Design review of a minibinder against an archaeal ubiquitin-like domain-containing protein

The target was an archaeal ubiquitin-like domain-containing protein, or possibly one domain of it: MVIKLTVKNLTNGATIRVEAEPNDSISDIIESAAEFWNFREGAYVLKKGKKMLRGSMTVSEAGLLNEDVVELIPDPEGGCRWRCRRRSSSGGSSAN

The starting design, an 84-residue minibinder, was the first baseline: PSPAERFRASLSPELQEDADDYVDILNNLMDIYREERSPSIERIFDKYLDEMDDYFLEQGLSEEQLRLLDAALDELVDEFDALQ

Co-folded model of the target and the binder:
């Protein structure tokens, strides 16, 4: 059974329609979108709502249904405020 | 209870749902990172970690709740760093 999904590119809001079967992997969907948009190499993440989908999941395992919208998360640029602050403080602990 | 569980327990039900959502997002990103170690996933993890911090700082939390938030974020970072 083939389902139709809308893949939304969160970088620019563009969408494409892809056809998938229950046994197709999330990686297959990501590859299709990456080929269409000619993405540079790198890992990309697909999500449905707030759930991040692992590439090894199948369409069925991810719970994707006909006409679902899935979102492709852009590779963000910019700093890591919280985690980087922790790492940068490693040299001064005795002051406390 | 873990730092994340203590933070969650300190919140109203509506905010508990929000905390569960952020923790689920971050845990799912760590699962993806275990499958494919990529700087892209690391950057996405940092983005959502910062968003979780920013979101809860806007909710008028008490000083106690903010301390629990910091401890919860620390735990999530420790878990992610252990994957590297």
């Amino acid at each position: 059974m083939v389902i139709k999904l809308t893949v939304k590119n969160l970088t620019n809001g563009a969408t494409i329609r892809v056809e998938a079967e229950p046994n197709d992997s999330i990686s297959d969907i990501i590859e299709s979108a990456a080929e269409f948009w000619n993405f540079r190499e790198g890992a990309y993440v697909l999500k449905k709502g707030k759930k991040m989908l692992r590439g090894s999941m199948t369409v069925s395992e991810a719970g994707l249904l006909n006409e679902d919208v899935v979102e492709l998360i852009p590779d963000p640029e910019g700093g890591c405020r919280w985690r980087c602050r922790r790492r940068s403080s490693s040299g001064g602990s005795s002051a406390n | 209870p873990s730092p994340a569980e203590r933070f969650r327990a300190s919140l109203s039900p509506e905010l508990q749902e929000d905390a569960d959502d952020y923790v689920d997002i971050l845990n799912n990103l760590m699962d993806i990172y275990r499958e494919e170690r990529s700087p892209s996933i690391e950057r996405i993890f940092d983005k959502y970690l910062d968003e979780m911090d920013d979101y809860f700082l806007e909710q008028g939390l008490s000083e106690e709740q903010l301390r629990l938030l910091d401890a919860a974020l620390d735990e999530l970072v420790d878990e992610f760093d252990a994957l590297q």

All structures and changes in binding described here came from computation, and none was measured.

The first design changed Ser38 to Trp in a binder loop, where the serine only grazed target Ala43. The replacement was a predicted loss for binding. The binder could no longer be placed reliably on the target, so there were no new contacts to inspect. A large indole ring may have been hard to accommodate so close to the target's loop.

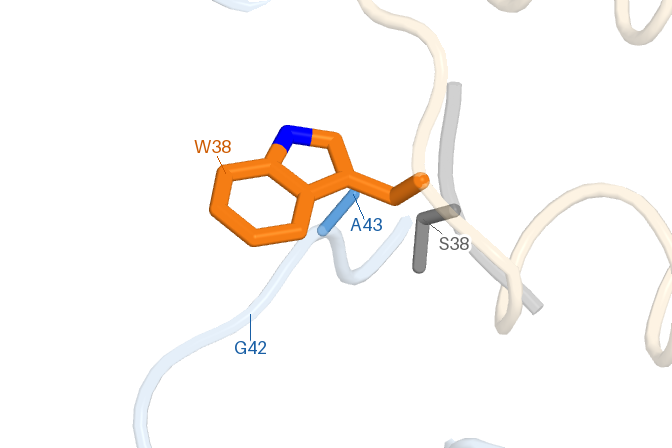
Binder Ser38 to Trp, with the old side chain in gray, the new one in orange, and target Gly42 and Ala43 in blue. Throughout, dashed lines are the polar contacts of just the one model drawn; a bond that most other predictions lack is treated as absent in the text.

The second design changed Ile44 to Tyr in the binder's third helix, where the isoleucine rested on a nonpolar patch formed by target Val45, Ile73 and Pro76. There was reason to expect weaker binding. No dependable model of the complex emerged. The patch probably suited a compact aliphatic side chain better than a longer aromatic one with a polar tip.

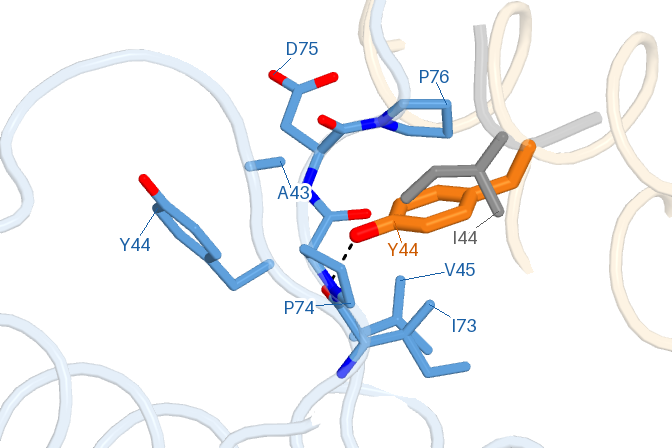
Binder Ile44 to Tyr, with target residues including Val45, Ile73 and Pro76.

The third design combined Ile25 to Met in the binder's second helix with Phe80 to Leu in its fourth. Ile25 had lain against target Met52, and Phe80 against target Arg83. Predicted binding went up, and both replacements entered the baseline. Met25 reached target Lys50 as well as Met52, while Leu80 kept only marginal contact with Arg83. Elsewhere, binder Leu29 met target Val45 and binder Ile32 met target Leu53, though binder Glu42 lost its packing against Arg83. The longer, more flexible methionine may have helped the second helix settle, but neither replacement was tested alone.

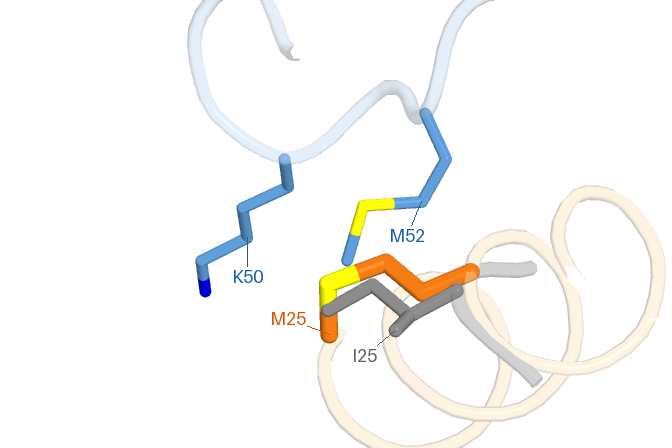
Binder Ile25 to Met, with target Lys50 and Met52.

The fourth design changed Lys47 to Met in the binder's third helix, where the lysine leaned on target Pro76. This was computed to be a loss for binding, and the baseline stood. Methionine touched the same proline, so the contacts did not explain the result. The lysine's charged end may have been useful on this acidic helix.

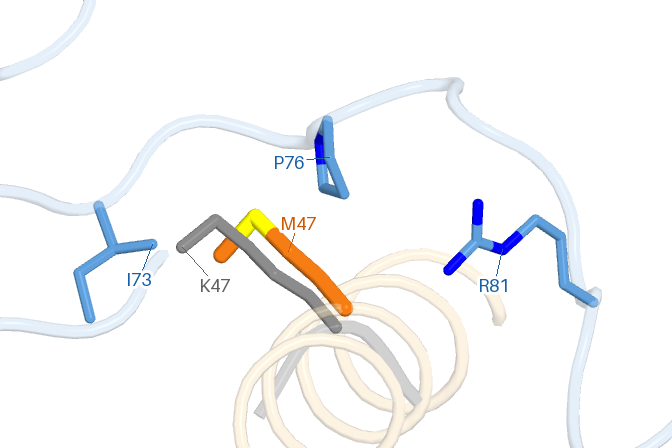
Binder Lys47 to Met, with target Ile73, Pro76 and Arg81.

The fifth design changed Val77 to Leu in the binder's fourth helix, where the valine sat against target Arg83. Binding was expected to be neither stronger nor weaker, and the valine was kept. Leucine contacted target Trp82 instead. Binder Asp46 lost its salt bridge to target Arg83, and binder Asp50 lost both its packing against target Arg81 and its hydrogen bond to the Trp82 backbone. The new nonpolar contact may have roughly offset those losses.

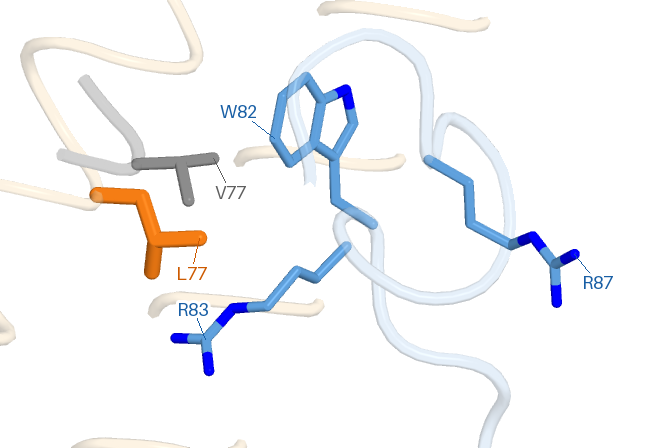
Binder Val77 to Leu, with target Trp82, Arg83 and Arg87.

The sixth design paired Glu35 to Gln in the binder's second helix with Asp81 to Tyr in its fourth. Glu35 had lain along target Arg54, forming a salt bridge with it and a hydrogen bond with target Ser56. Asp81 had formed salt bridges with target Arg83 and Arg87. Modelled binding went down sharply, and the pair was dropped. No trustworthy bound arrangement was found. Removing two negative charges that faced arginines was a plausible cause, though the share of each was unknown.

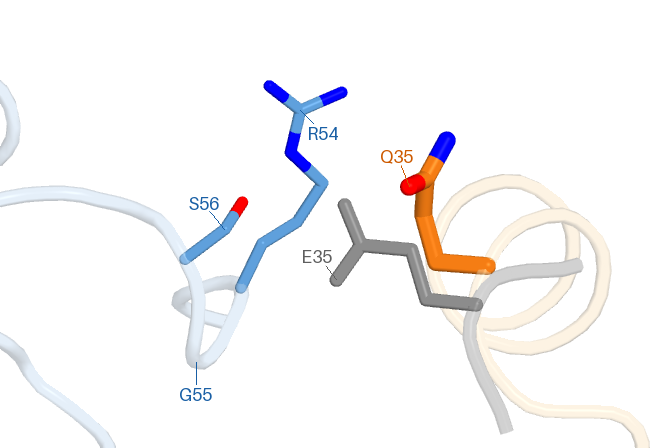
Binder Glu35 to Gln, with target Arg54, Gly55 and Ser56.

The seventh design changed Ile41 to Arg near the start of the binder's third helix, where the isoleucine covered target Ala43. The replacement was a large predicted loss for binding and left the binder's position uncertain. Alanine offers only a methyl group, so a long, charged side chain probably found neither room nor a partner there.

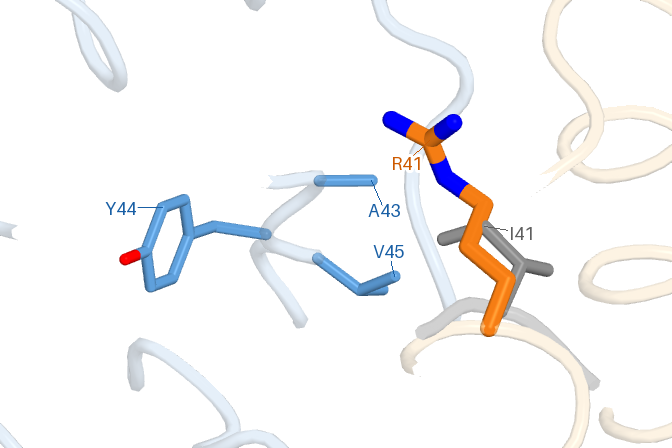
Binder Ile41 to Arg, overlaid on the baseline's pose, with target Ala43, Tyr44 and Val45.

The eighth design combined Asp21 to Thr in the binder's second helix with Lys47 to Asn in its third. Asp21 had touched target Lys50 and formed a salt bridge with it, while Lys47 had contacted target Pro76. The calculation gave reason to expect weaker binding, and neither replacement was kept. Both new residues still touched the same partners, and binder Asp74 gained contact with target Trp82, but the salt bridge was gone. That lost charge pair was a likely contributor, although replacing Lys47 had already been unfavorable in the fourth design.

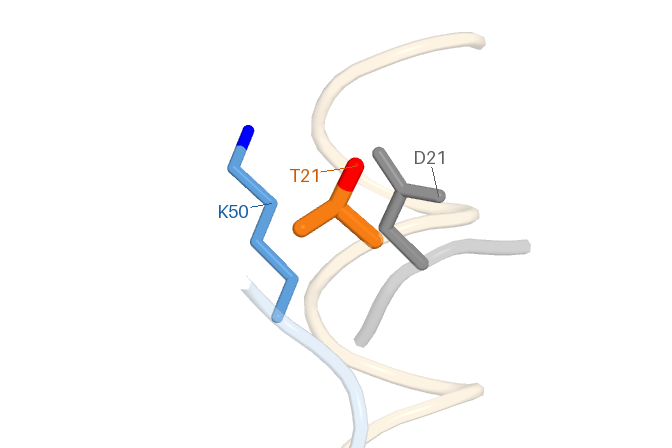
Binder Asp21 to Thr, with target Lys50.

The ninth design changed Ile44 to Leu and Asp50 to Ser, both in the binder's third helix. Ile44 had occupied the target patch of Val45, Ile73 and Pro76, while Asp50 had rested against target Arg81 and hydrogen-bonded to the backbone of target Trp82. Predicted binding fell steeply, and the complex could not be modelled with any assurance. Leucine's different branching may have fitted the patch poorly, or serine may have been a poor substitute for a carboxylate beside the target's arginines. The two effects could not be separated.

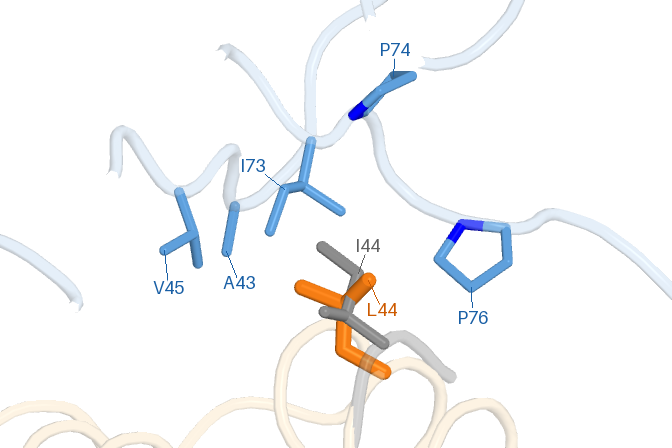
Binder Ile44 to Leu, with target residues including Val45, Ile73 and Pro76.

The tenth design changed Glu42 to Gln in the binder's third helix, where the glutamate formed a salt bridge with target Arg83. The replacement was binding-neutral in the prediction and was not adopted. Glutamine only brushed the arginine. The bridge appeared dispensable, perhaps because binder Asp46 and Asp81 already paired with the same residue.

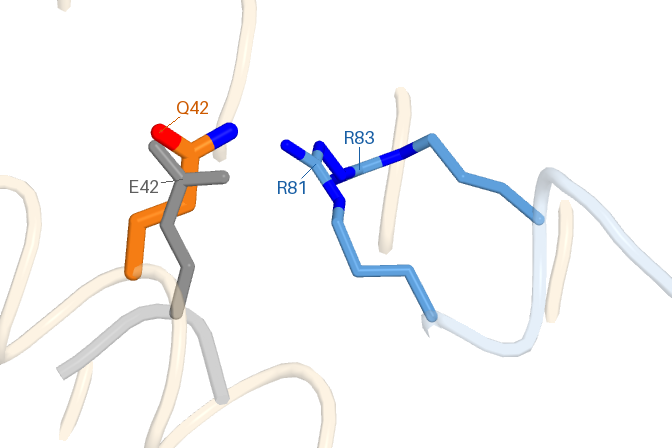
Binder Glu42 to Gln, with target Arg81 and Arg83.

The eleventh design joined Glu36 to Arg, in a binder loop, with Ile44 to Pro. Glu36 had made only glancing contact with target Ala43, whereas Ile44 had nestled against target Val45, Ile73 and Pro76. Binding was expected to be much weaker, and no credible docking remained. Proline probably disturbed the third helix and covered less of the patch, although the charge reversal near a basic target surface could also have contributed.

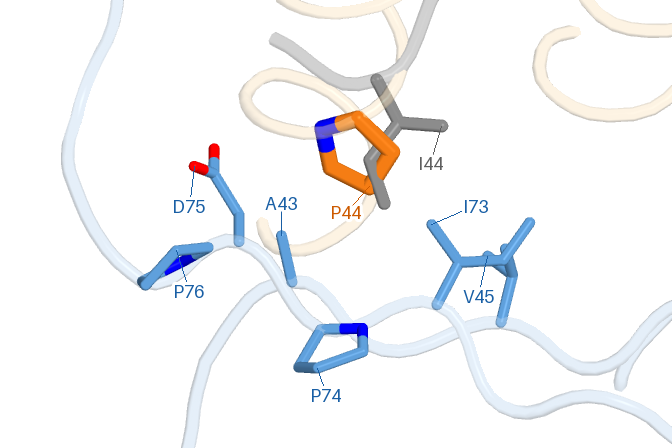
Binder Ile44 to Pro, with target residues including Val45, Ile73 and Pro76.

The twelfth design changed binder Asp21 to Trp, replacing the second-helix residue that touched target Lys50 and paired with its charge. Computed binding went down a long way, and the binder had no well-defined place on the target. As in the eighth design, the charge facing Lys50 was removed, and the bulk of tryptophan may have added to the cost.

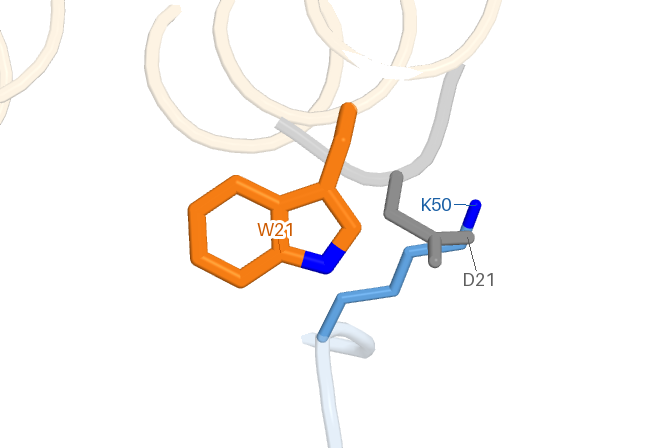
Binder Asp21 to Trp, with target Lys50.

The thirteenth design combined Ser38 to Val in the binder's loop with Leu73 to Ile in its fourth helix. Ser38 had scarcely reached target Ala43, while Leu73 had sat against target Trp82. The pair was a large loss for predicted binding and gave no reliable complex. Both new side chains branch close to the backbone, which might have strained the loop or spoiled the fit against the tryptophan. Either replacement could have been responsible.

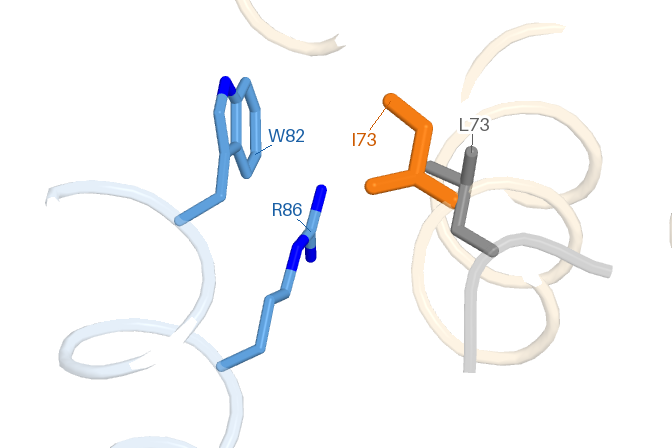
Binder Leu73 to Ile, with target Trp82 and Arg86.

The fourteenth design, still built on the third, changed Asn28 to Asp in the binder's second helix, where the asparagine lay against target Met52. There was reason to expect much stronger binding, and this design became the baseline. Aspartate kept the contact with Met52, accepted a hydrogen bond from its backbone and formed a salt bridge with target Lys51. Because the two side chains are nearly the same size, the replacement probably added these polar interactions without upsetting the existing fit.

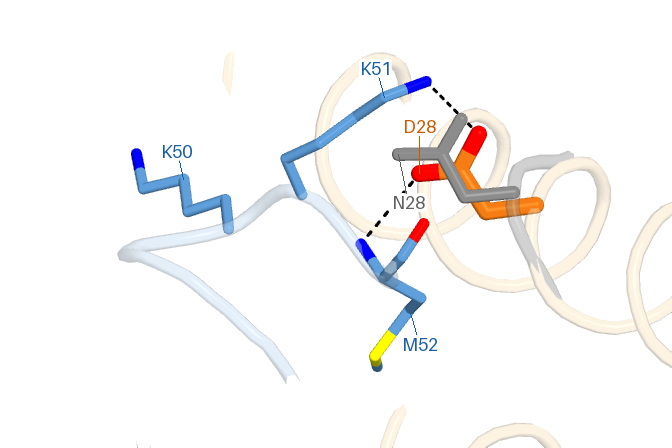
Binder Asn28 to Asp, with target Lys50, Lys51 and Met52.

The fifteenth design repeated Val77 to Leu on the new baseline, where the binder's valine still contacted target Arg83. Predicted binding stayed about where it was, and the valine remained. This time leucine kept the contact with Arg83, and binder Asp74 gained a hydrogen bond to target Trp82. Taken with the fifth design, this suggested that either aliphatic side chain served about equally well.

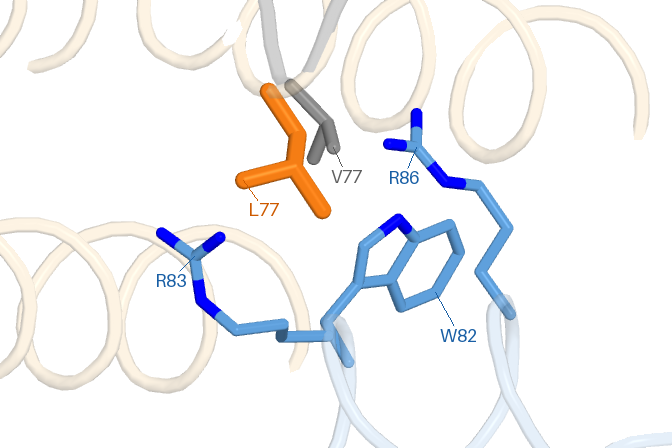
Binder Val77 to Leu, with target Trp82, Arg83 and Arg86.

The sixteenth design repeated Glu42 to Gln, with the binder's glutamate now only skimming target Arg83. The replacement was modelled as binding-neutral and was not carried forward. Glutamine made closer contact with the arginine to no evident benefit, again suggesting that this position did not need a charge.

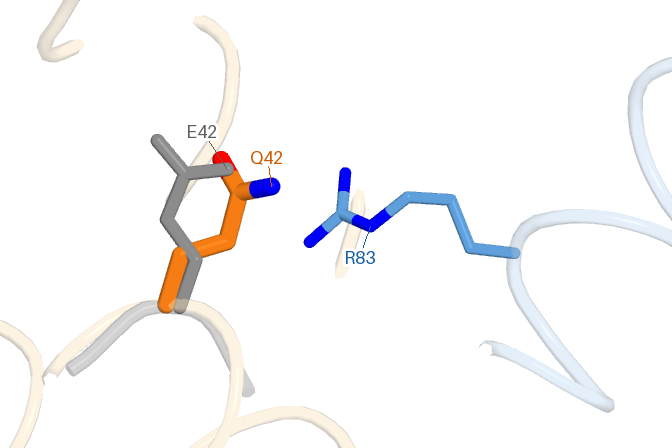
Binder Glu42 to Gln, with target Arg83.

The best design overall was the fourteenth, carrying Ile25 to Met, Asn28 to Asp and Phe80 to Leu. It was predicted to bind far better than the start, and its interface was modelled with confidence.

Its sequence was: PSPAERFRASLSPELQEDADDYVDMLNDLMDIYREERSPSIERIFDKYLDEMDDYFLEQGLSEEQLRLLDAALDELVDELDALQ

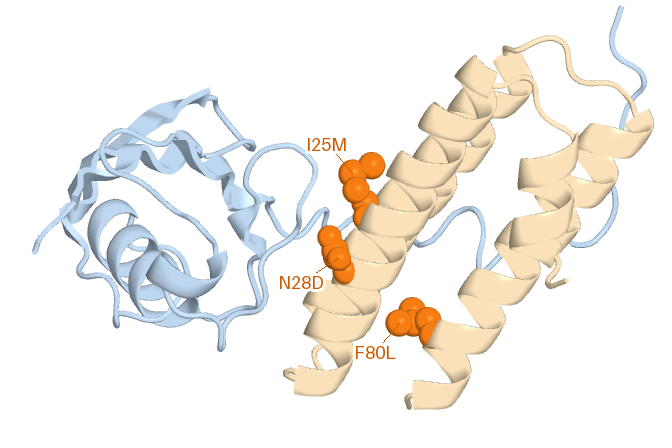
The whole final complex, with the target in pale blue, the binder in pale orange, and the side chains that differ from the start as orange spheres.

The predictions favored a binder with closely fitted nonpolar contacts bordered by acidic side chains. On the binder's third helix, that meant Ile41 against target Ala43, and Ile44 against target Val45, Ile73 and Pro76. On the second helix, binder Met25, Leu29 and Ile32 gathered around target Met52, while binder Asp21 and Asp28 paired with target Lys50 and Lys51, respectively. Aspartate at position 28 was the only predicted gain traced to a single replacement. Binder Glu35, Asp50 and Asp81, facing target Arg54, Arg81 and Arg83, also looked worth keeping, as did binder Leu73 against target Trp82, although these were changed only alongside other positions.

The predictions tolerated glutamine at binder position 42 and leucine at 77, and preferred lysine to methionine at 47. They argued against bulky aromatics at binder positions 21, 38 and 44, against arginine at 41 and, less directly, against reshaping Ile44 in other ways or removing the remaining acids tested opposite the target's lysines and arginines.